The target is an ANTAR domain-containing protein from Arthrobacter. Its binding site is mostly helical, with hydrophobic side chains set among many charged ones.

Target sequence: MGNNPDDTNRRGDPDDREDPADPDDAGTLDDDAALERVTERLREVTEKVEHLTMGIETRDVIGQAKGILMERYDLTGEQAFEVLASVSSTSNLKLRQVALDLVMTRTLPGLPEQ

Starting minibinder, 73 residues: MTKEELKKELIRIYERRGSSMEAYAMALYDVLYRNAPGGYLSDKKEDLIDELISSFGKDDYEEDMKIIEELVQ

All structures and binding outcomes described here are computed, and none has been measured.

In the starting model, Met21, Glu22, Ala25 and Met26 of the binder's second helix gather around target Phe81. Acidic residues on its third helix meet the target loop from Lys94 to Arg96. Changes always refer to the binder, and each variant is built on, and compared with, the best design so far.

## Variant 1

Q: What happens when E22L and D43Q remove two negative charges?

A: The variant is expected to be a weaker binder. Binder Glu22 forms a salt bridge with target Lys66, and binder Asp43 rests against target Lys94. Leucine cannot keep that bridge, a plausible cost, though the variant has no reliable modelled position.

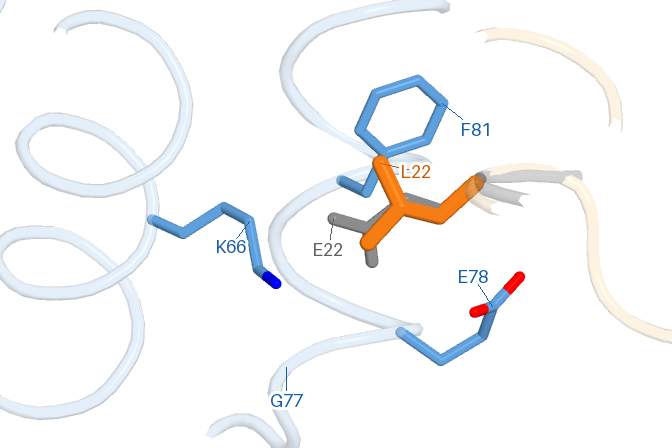
E22L overlaid on the earlier pose, with the old side chain gray, the new one orange, and target residues including Lys66 and Phe81 blue. The close-ups each come from a single predicted structure, whose polar contacts are dashed; the discussion ignores those that don't recur across predictions.

## Variant 2

Q: How do N35R and Y40V affect the design?

A: Expected binding is about the same. Neither position holds a steady contact with the target, before or after. Binder Tyr33 gains a hydrogen bond to target Thr58, but the starting design stays.

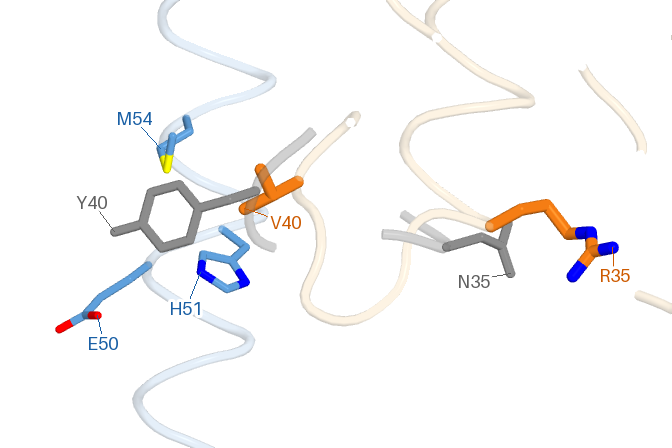
Y40V and N35R, with target Glu50, His51 and Met54.

## Variant 3

Q: What comes of combining M21Y, Y33F, Y40L and D47N?

A: A much weaker binder is expected, with no dependable placement. Binder Met21 lies against target Phe81 and Glu82, where a rigid ring may fit less well than a flexible chain. D47N also removes the charge that pairs with target Lys94. No single change can be blamed.

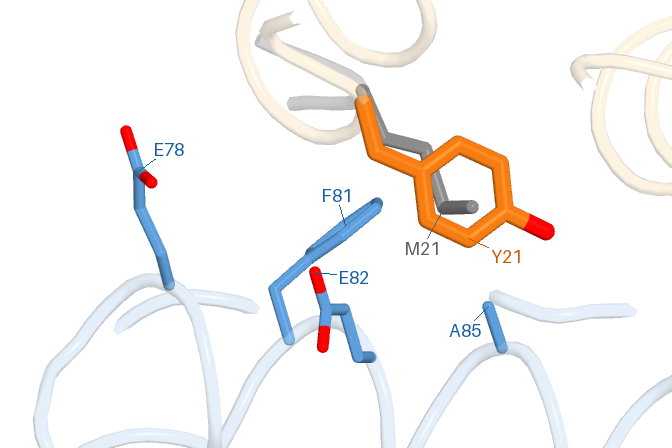
M21Y, with target Glu78, Phe81, Glu82 and Ala85.

## Variant 4

Q: What if M21E and F56R swap hydrophobic side chains for charged ones?

A: This is expected to be a weaker binder. Its placement is uncertain, but binder Glu21 would put a negative charge near target Glu78 and Glu82. Binder Phe56 has no steady target contact, so any effect there may be indirect.

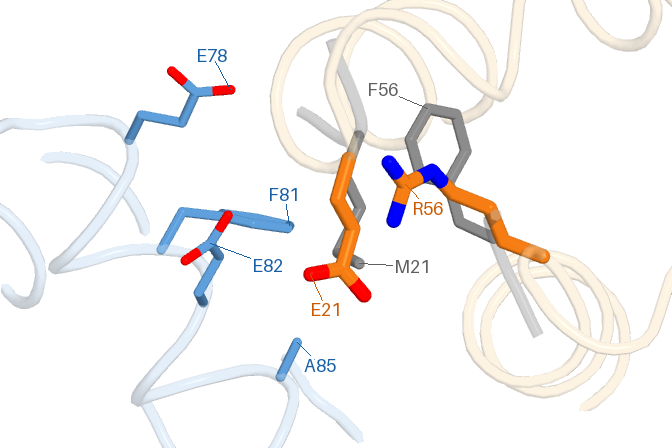
M21E and F56R, with target Glu78, Phe81 and Glu82.

## Variant 5

Q: How does the pair M21F and D47N fare?

A: It is expected to give a much weaker binder. As in variant 3, a ring replaces binder Met21, the charge facing target Lys94 disappears, and no clear binding position emerges. The two possible causes remain entangled.

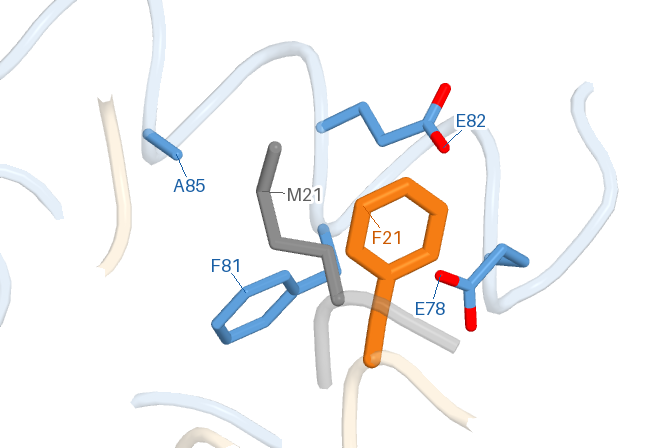
M21F overlaid on the earlier pose, with target Phe81 and Glu82.

## Variant 6

Q: What do E22D, A25Q, Y33Q and S54E do together?

A: The result is expected to be a far weaker binder. Its contacts cannot be assigned reliably. Aspartate may be too short to reach target Lys66, while the polar glutamines replace side chains that sit against target Phe81 and Met54.

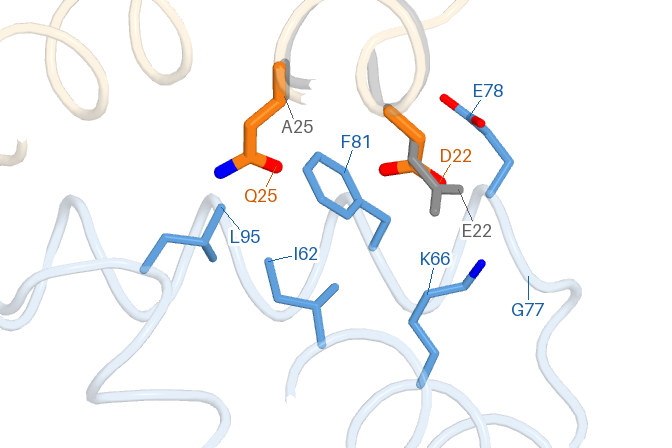
E22D and A25Q overlaid on the earlier pose, with target Ile62, Lys66 and Phe81.

## Variant 7

Q: Where do A25G, Y33R, G38R and E51K lead?

A: This variant is expected to be a stronger binder, and all four changes carry forward. Their own contacts do not explain why. Binder Gly25 loses touch with target Phe81, and binder Arg33 leaves target Met54 for the like-charged Arg59. Binder Arg38 only grazes target Lys48, and binder Lys51 has no steady partner.

The benefit may lie elsewhere: binder Ile53 now meets target Phe81, and binder Ser54 hydrogen-bonds to the backbone of target Ala85. Perhaps the third helix settles closer.

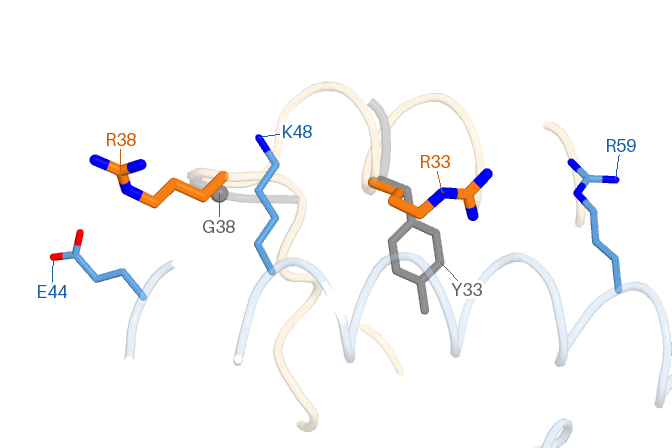
Y33R and G38R, with the old binder overlaid on the new pose beside target Glu44, Lys48 and Arg59.

## Variant 8

Q: What follows from E22T and R38P?

A: A much weaker binder is expected, and its position is unresolved. Threonine lacks the length and charge that link binder Glu22 to target Lys66. Binder Arg38 has little contact to lose here, although proline could distort its loop.

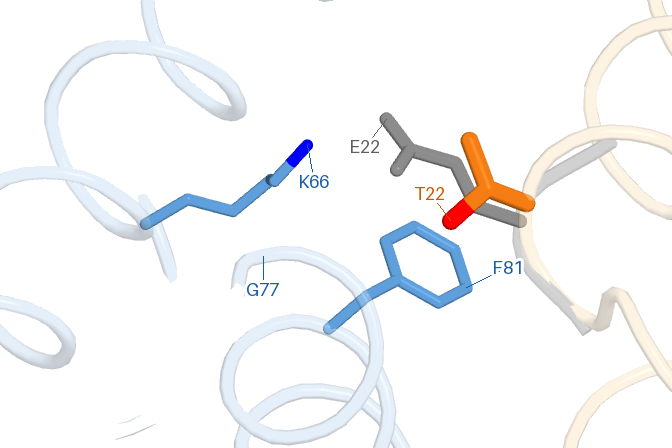
E22T overlaid on the earlier pose, with target Lys66, Gly77 and Phe81.

## Variant 9

Q: How does the design respond to S19R, M26T, G39T and E46Q?

A: It is expected to become a far weaker binder. With no trustworthy placement, the old contacts are the only clues. Threonine may not reach target Arg59 and Phe81 as binder Met26 does, and neutral glutamine cannot preserve binder Glu46's salt bridge to target Arg96.

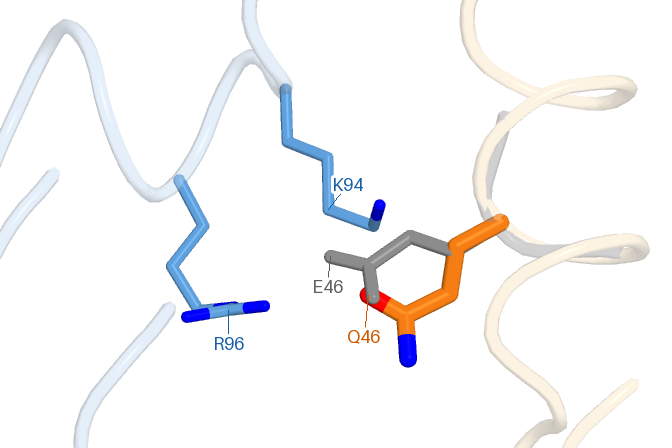
E46Q overlaid on the earlier pose, with target Lys94 and Arg96.

## Variant 10

Q: What about S19R, M21V, R38E and Y40F?

A: Together they are expected to make a much weaker binder, with no settled position. Short, branched valine may cover target Phe81 less well than binder Met21, and binder Glu38 could be repelled by target Glu44 and Glu47. Binder Tyr40, which by now touches target Lys48 and His51, also loses its hydroxyl.

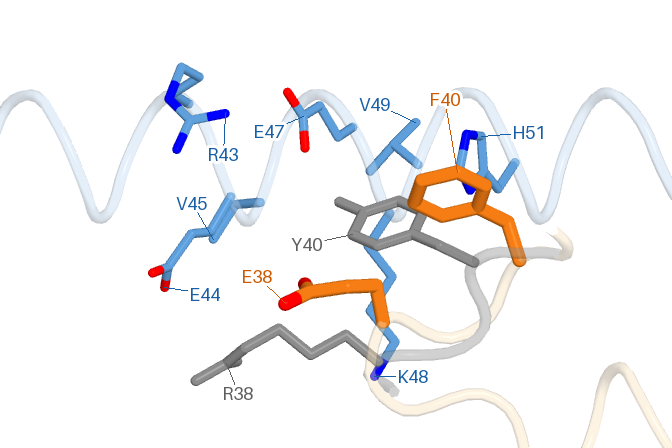
Y40F and R38E overlaid on the earlier pose, with target Glu44, Glu47, Lys48 and His51.

## Variant 11

Q: What happens when R16G accompanies R33Y, a return to tyrosine?

A: The variant is expected to be a weaker binder. Locally the exchange looks favorable: binder Tyr33 removes a like charge near target Arg59, lies against target Gly55 and hydrogen-bonds to target Thr58. However, binder Ser54 loses its bond to target Ala85. Position 16 has no steady target contact, but glycine there may destabilize the binder's first helix.

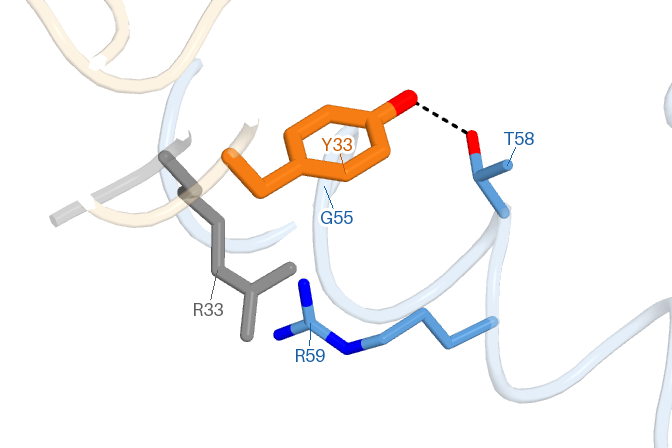
R33Y, with target Gly55, Thr58 and Arg59.

## Variant 12

Q: What is the effect of E22L with Y40I?

A: The expectation is a much weaker binder. Its placement is unclear, but leucine again rules out the salt bridge to target Lys66, and isoleucine removes the ring lying against target Lys48 and His51. Either loss could matter.

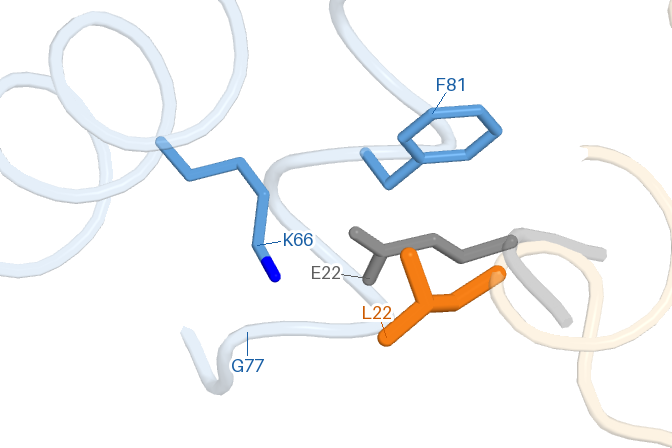
E22L overlaid on the earlier pose, with target Lys66, Gly77 and Phe81.

## Variant 13

Q: How does a variant with M26Y and R34H compare?

A: It is expected to bind about equally well, so neither change is kept. Binder Tyr26 touches target Arg59 but lacks methionine's contact with target Phe81. Binder His34, like the arginine before it, finds no steady partner.

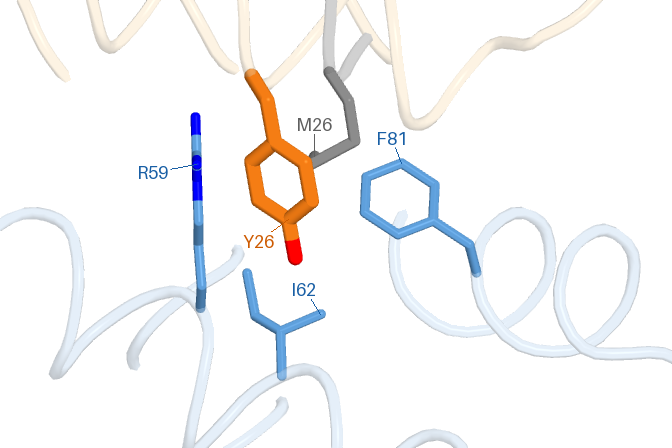
M26Y, with target Arg59, Ile62 and Phe81.

## Variant 14

Q: What if R33Y and R34H come together?

A: The pair is expected to make a much stronger binder, which becomes the best design so far. Binder Tyr33 lies against target Met54 and Gly55, replacing a positive charge near target Arg59. Binder His34 touches target Leu52 and makes a backbone hydrogen bond with target Lys48. Binder Leu41 also gains contacts with target His51 and Met54.

Each change appears earlier with another partner and no overall gain, so context seems to matter. Removing both arginines may let this helix approach a target surface that has positive charges of its own.

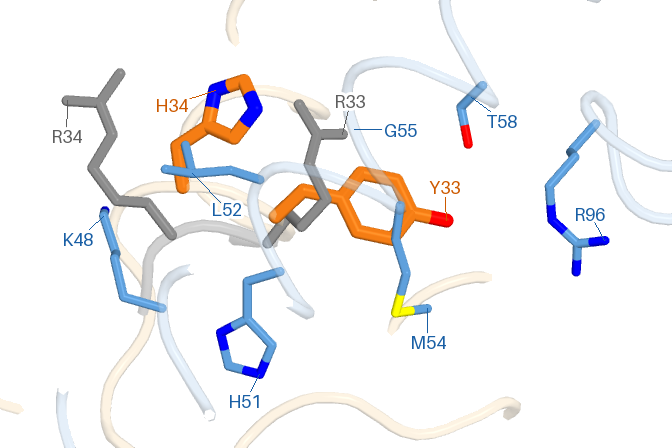
R33Y and R34H, with the old binder overlaid on the new pose beside target Lys48, Leu52, Met54 and Gly55.

## Variant 15

Q: What do Y24F and M26Y do in this setting?

A: A stronger binder is expected, and both changes are kept. Binder Tyr26 retains methionine's contacts with target Arg59 and Phe81 and adds target Ile62, suggesting that the broad ring fills this patch better. In variant 13 it reaches only Arg59, so its fit may depend on its surroundings. Binder position 24 has no steady target contact either way, but could contribute through the fold.

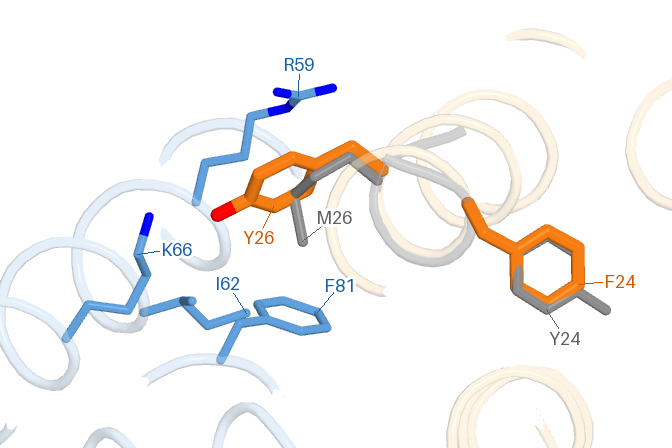
M26Y and Y24F, with target Arg59, Ile62, Lys66 and Phe81.

## Variant 16

Q: How do E22D, Y26I, R38A and D47E play out?

A: This is expected to be a far weaker binder, with no reliable placement. In the best design so far, binder Arg38 forms salt bridges with target Glu40 and Glu47, which alanine cannot do. The ring of binder Tyr26 also goes. The two acid swaps preserve charge but alter reach, possibly straining the bridges to target Lys66 and Lys94.

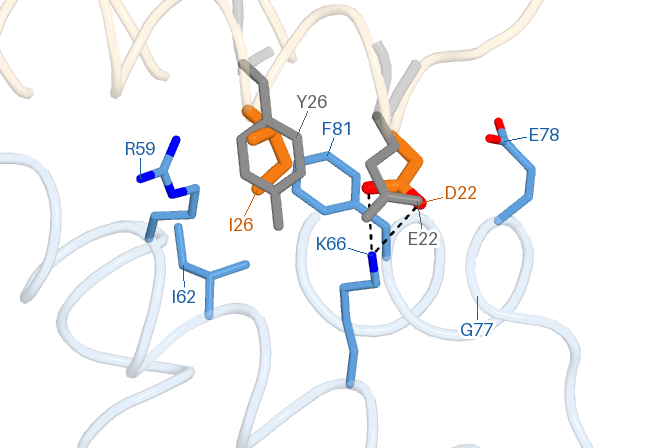
E22D and Y26I, with target Arg59, Ile62, Lys66 and Phe81.

## Variant 17

Q: What results from D30Q and S54R?

A: They are expected to yield a much weaker binder. Binder Asp30 has a salt bridge to target Arg59, whereas Gln30 holds no steady contact. Binder Arg54 touches target Ser89 but gives up serine's hydrogen bond to the backbone of target Ala85. The new contact apparently cannot offset these losses.

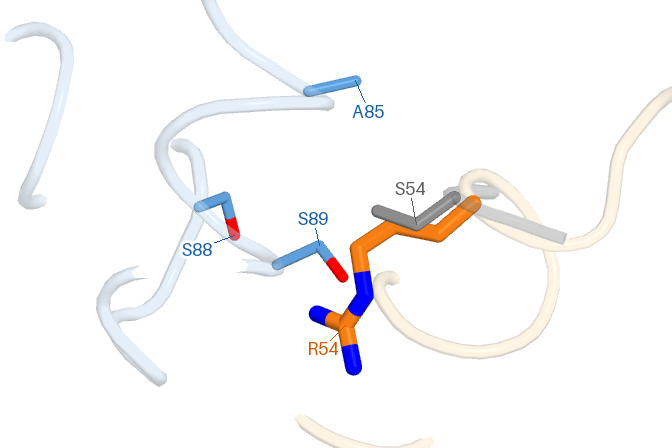
S54R, with target Ala85, Ser88 and Ser89.

## Variant 18

Q: What happens with S20I, Y26D, R38G and D50E?

A: A far weaker binder is expected, and where it would sit is uncertain. Isoleucine lacks the hydroxyl of binder Ser20, which bonds to target Glu78. Aspartate brings charge toward hydrophobic target Ile62 and Phe81, and glycine removes binder Arg38's salt bridges. Lengthening binder Asp50 may disturb its hydrogen bond to the backbone of target Leu95. Any of these could contribute.

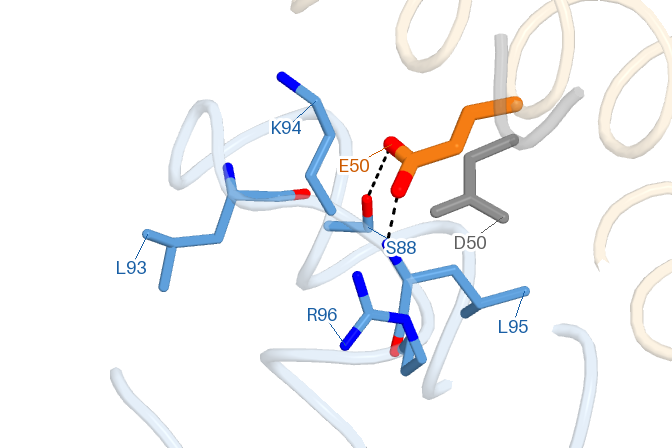
D50E, with target Lys94, Leu95 and Arg96.

## Variant 19

Q: How do the loop changes R38F and L41R fare?

A: The variant is expected to be a weaker binder. Neither new side chain holds a steady contact, so the bridges to target Glu40 and Glu47 vanish along with the packing against target His51 and Met54. Binder Tyr33 and His34 also lose their hydrogen bonds to target Thr58 and Lys48, suggesting that the loop helps position the adjoining helix.

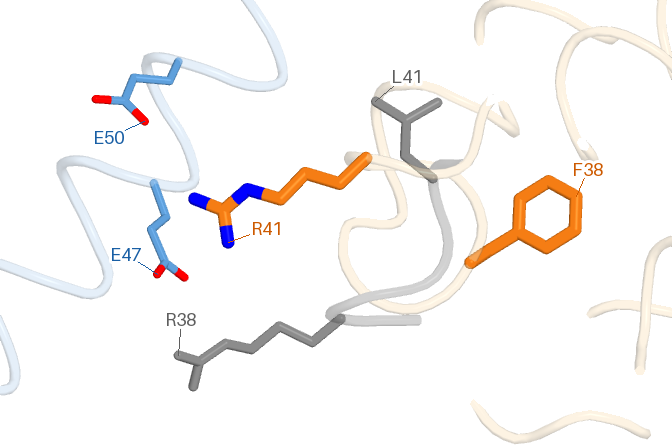
R38F and L41R, with the old binder overlaid on the new pose beside target Glu47 and Glu50.

## The final design

The best design overall is variant 15, which is expected to be a much stronger binder than the start. It carries Y24F, A25G, M26Y, R34H, G38R and E51K, with position 33 back at tyrosine.

Final sequence: MTKEELKKELIRIYERRGSSMEAFGYALYDVLYHNAPRGYLSDKKEDLIDKLISSFGKDDYEEDMKIIEELVQ

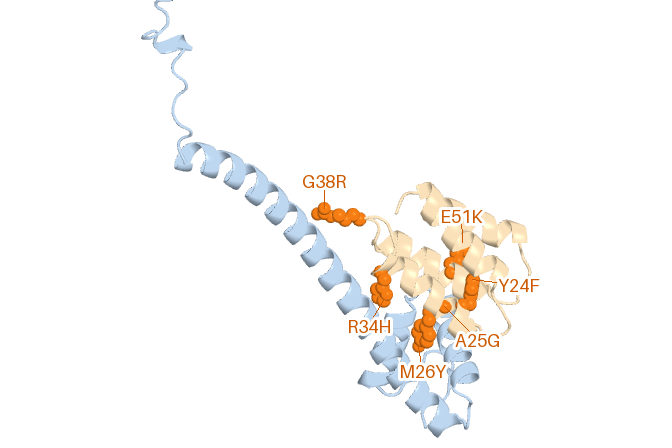
The final complex, with the target pale blue, the binder pale orange, and side chains that differ from the start as orange spheres.

## What this target wants

The predictions favor hydrophobic cover for target Phe81, supplied by binder Met21, Tyr26 and Ile53. Along target residues 48 to 58, they favor a second patch made of binder Tyr33, His34 and Leu41: two rings and a nonpolar loop residue.

Around these patches, they favor complementary charges. Binder Glu22, Asp30, Glu46 and Asp47 pair with target Lys66, Arg59, Arg96 and Lys94, respectively, while binder Arg38 meets target Glu40 and Glu47. Short polar side chains supply hydrogen bonds, from binder Ser20 to target Glu78 and from binder Asp50 and Ser54 to the target backbone.

The predictions disfavor variants that replace binder Met21 or Glu22, neutralize the bridging acids, shorten the side chain at position 26, or put arginine at 41 or 54. Because every variant combines changes, these are patterns across designs, and the contribution of any one residue remains an inference.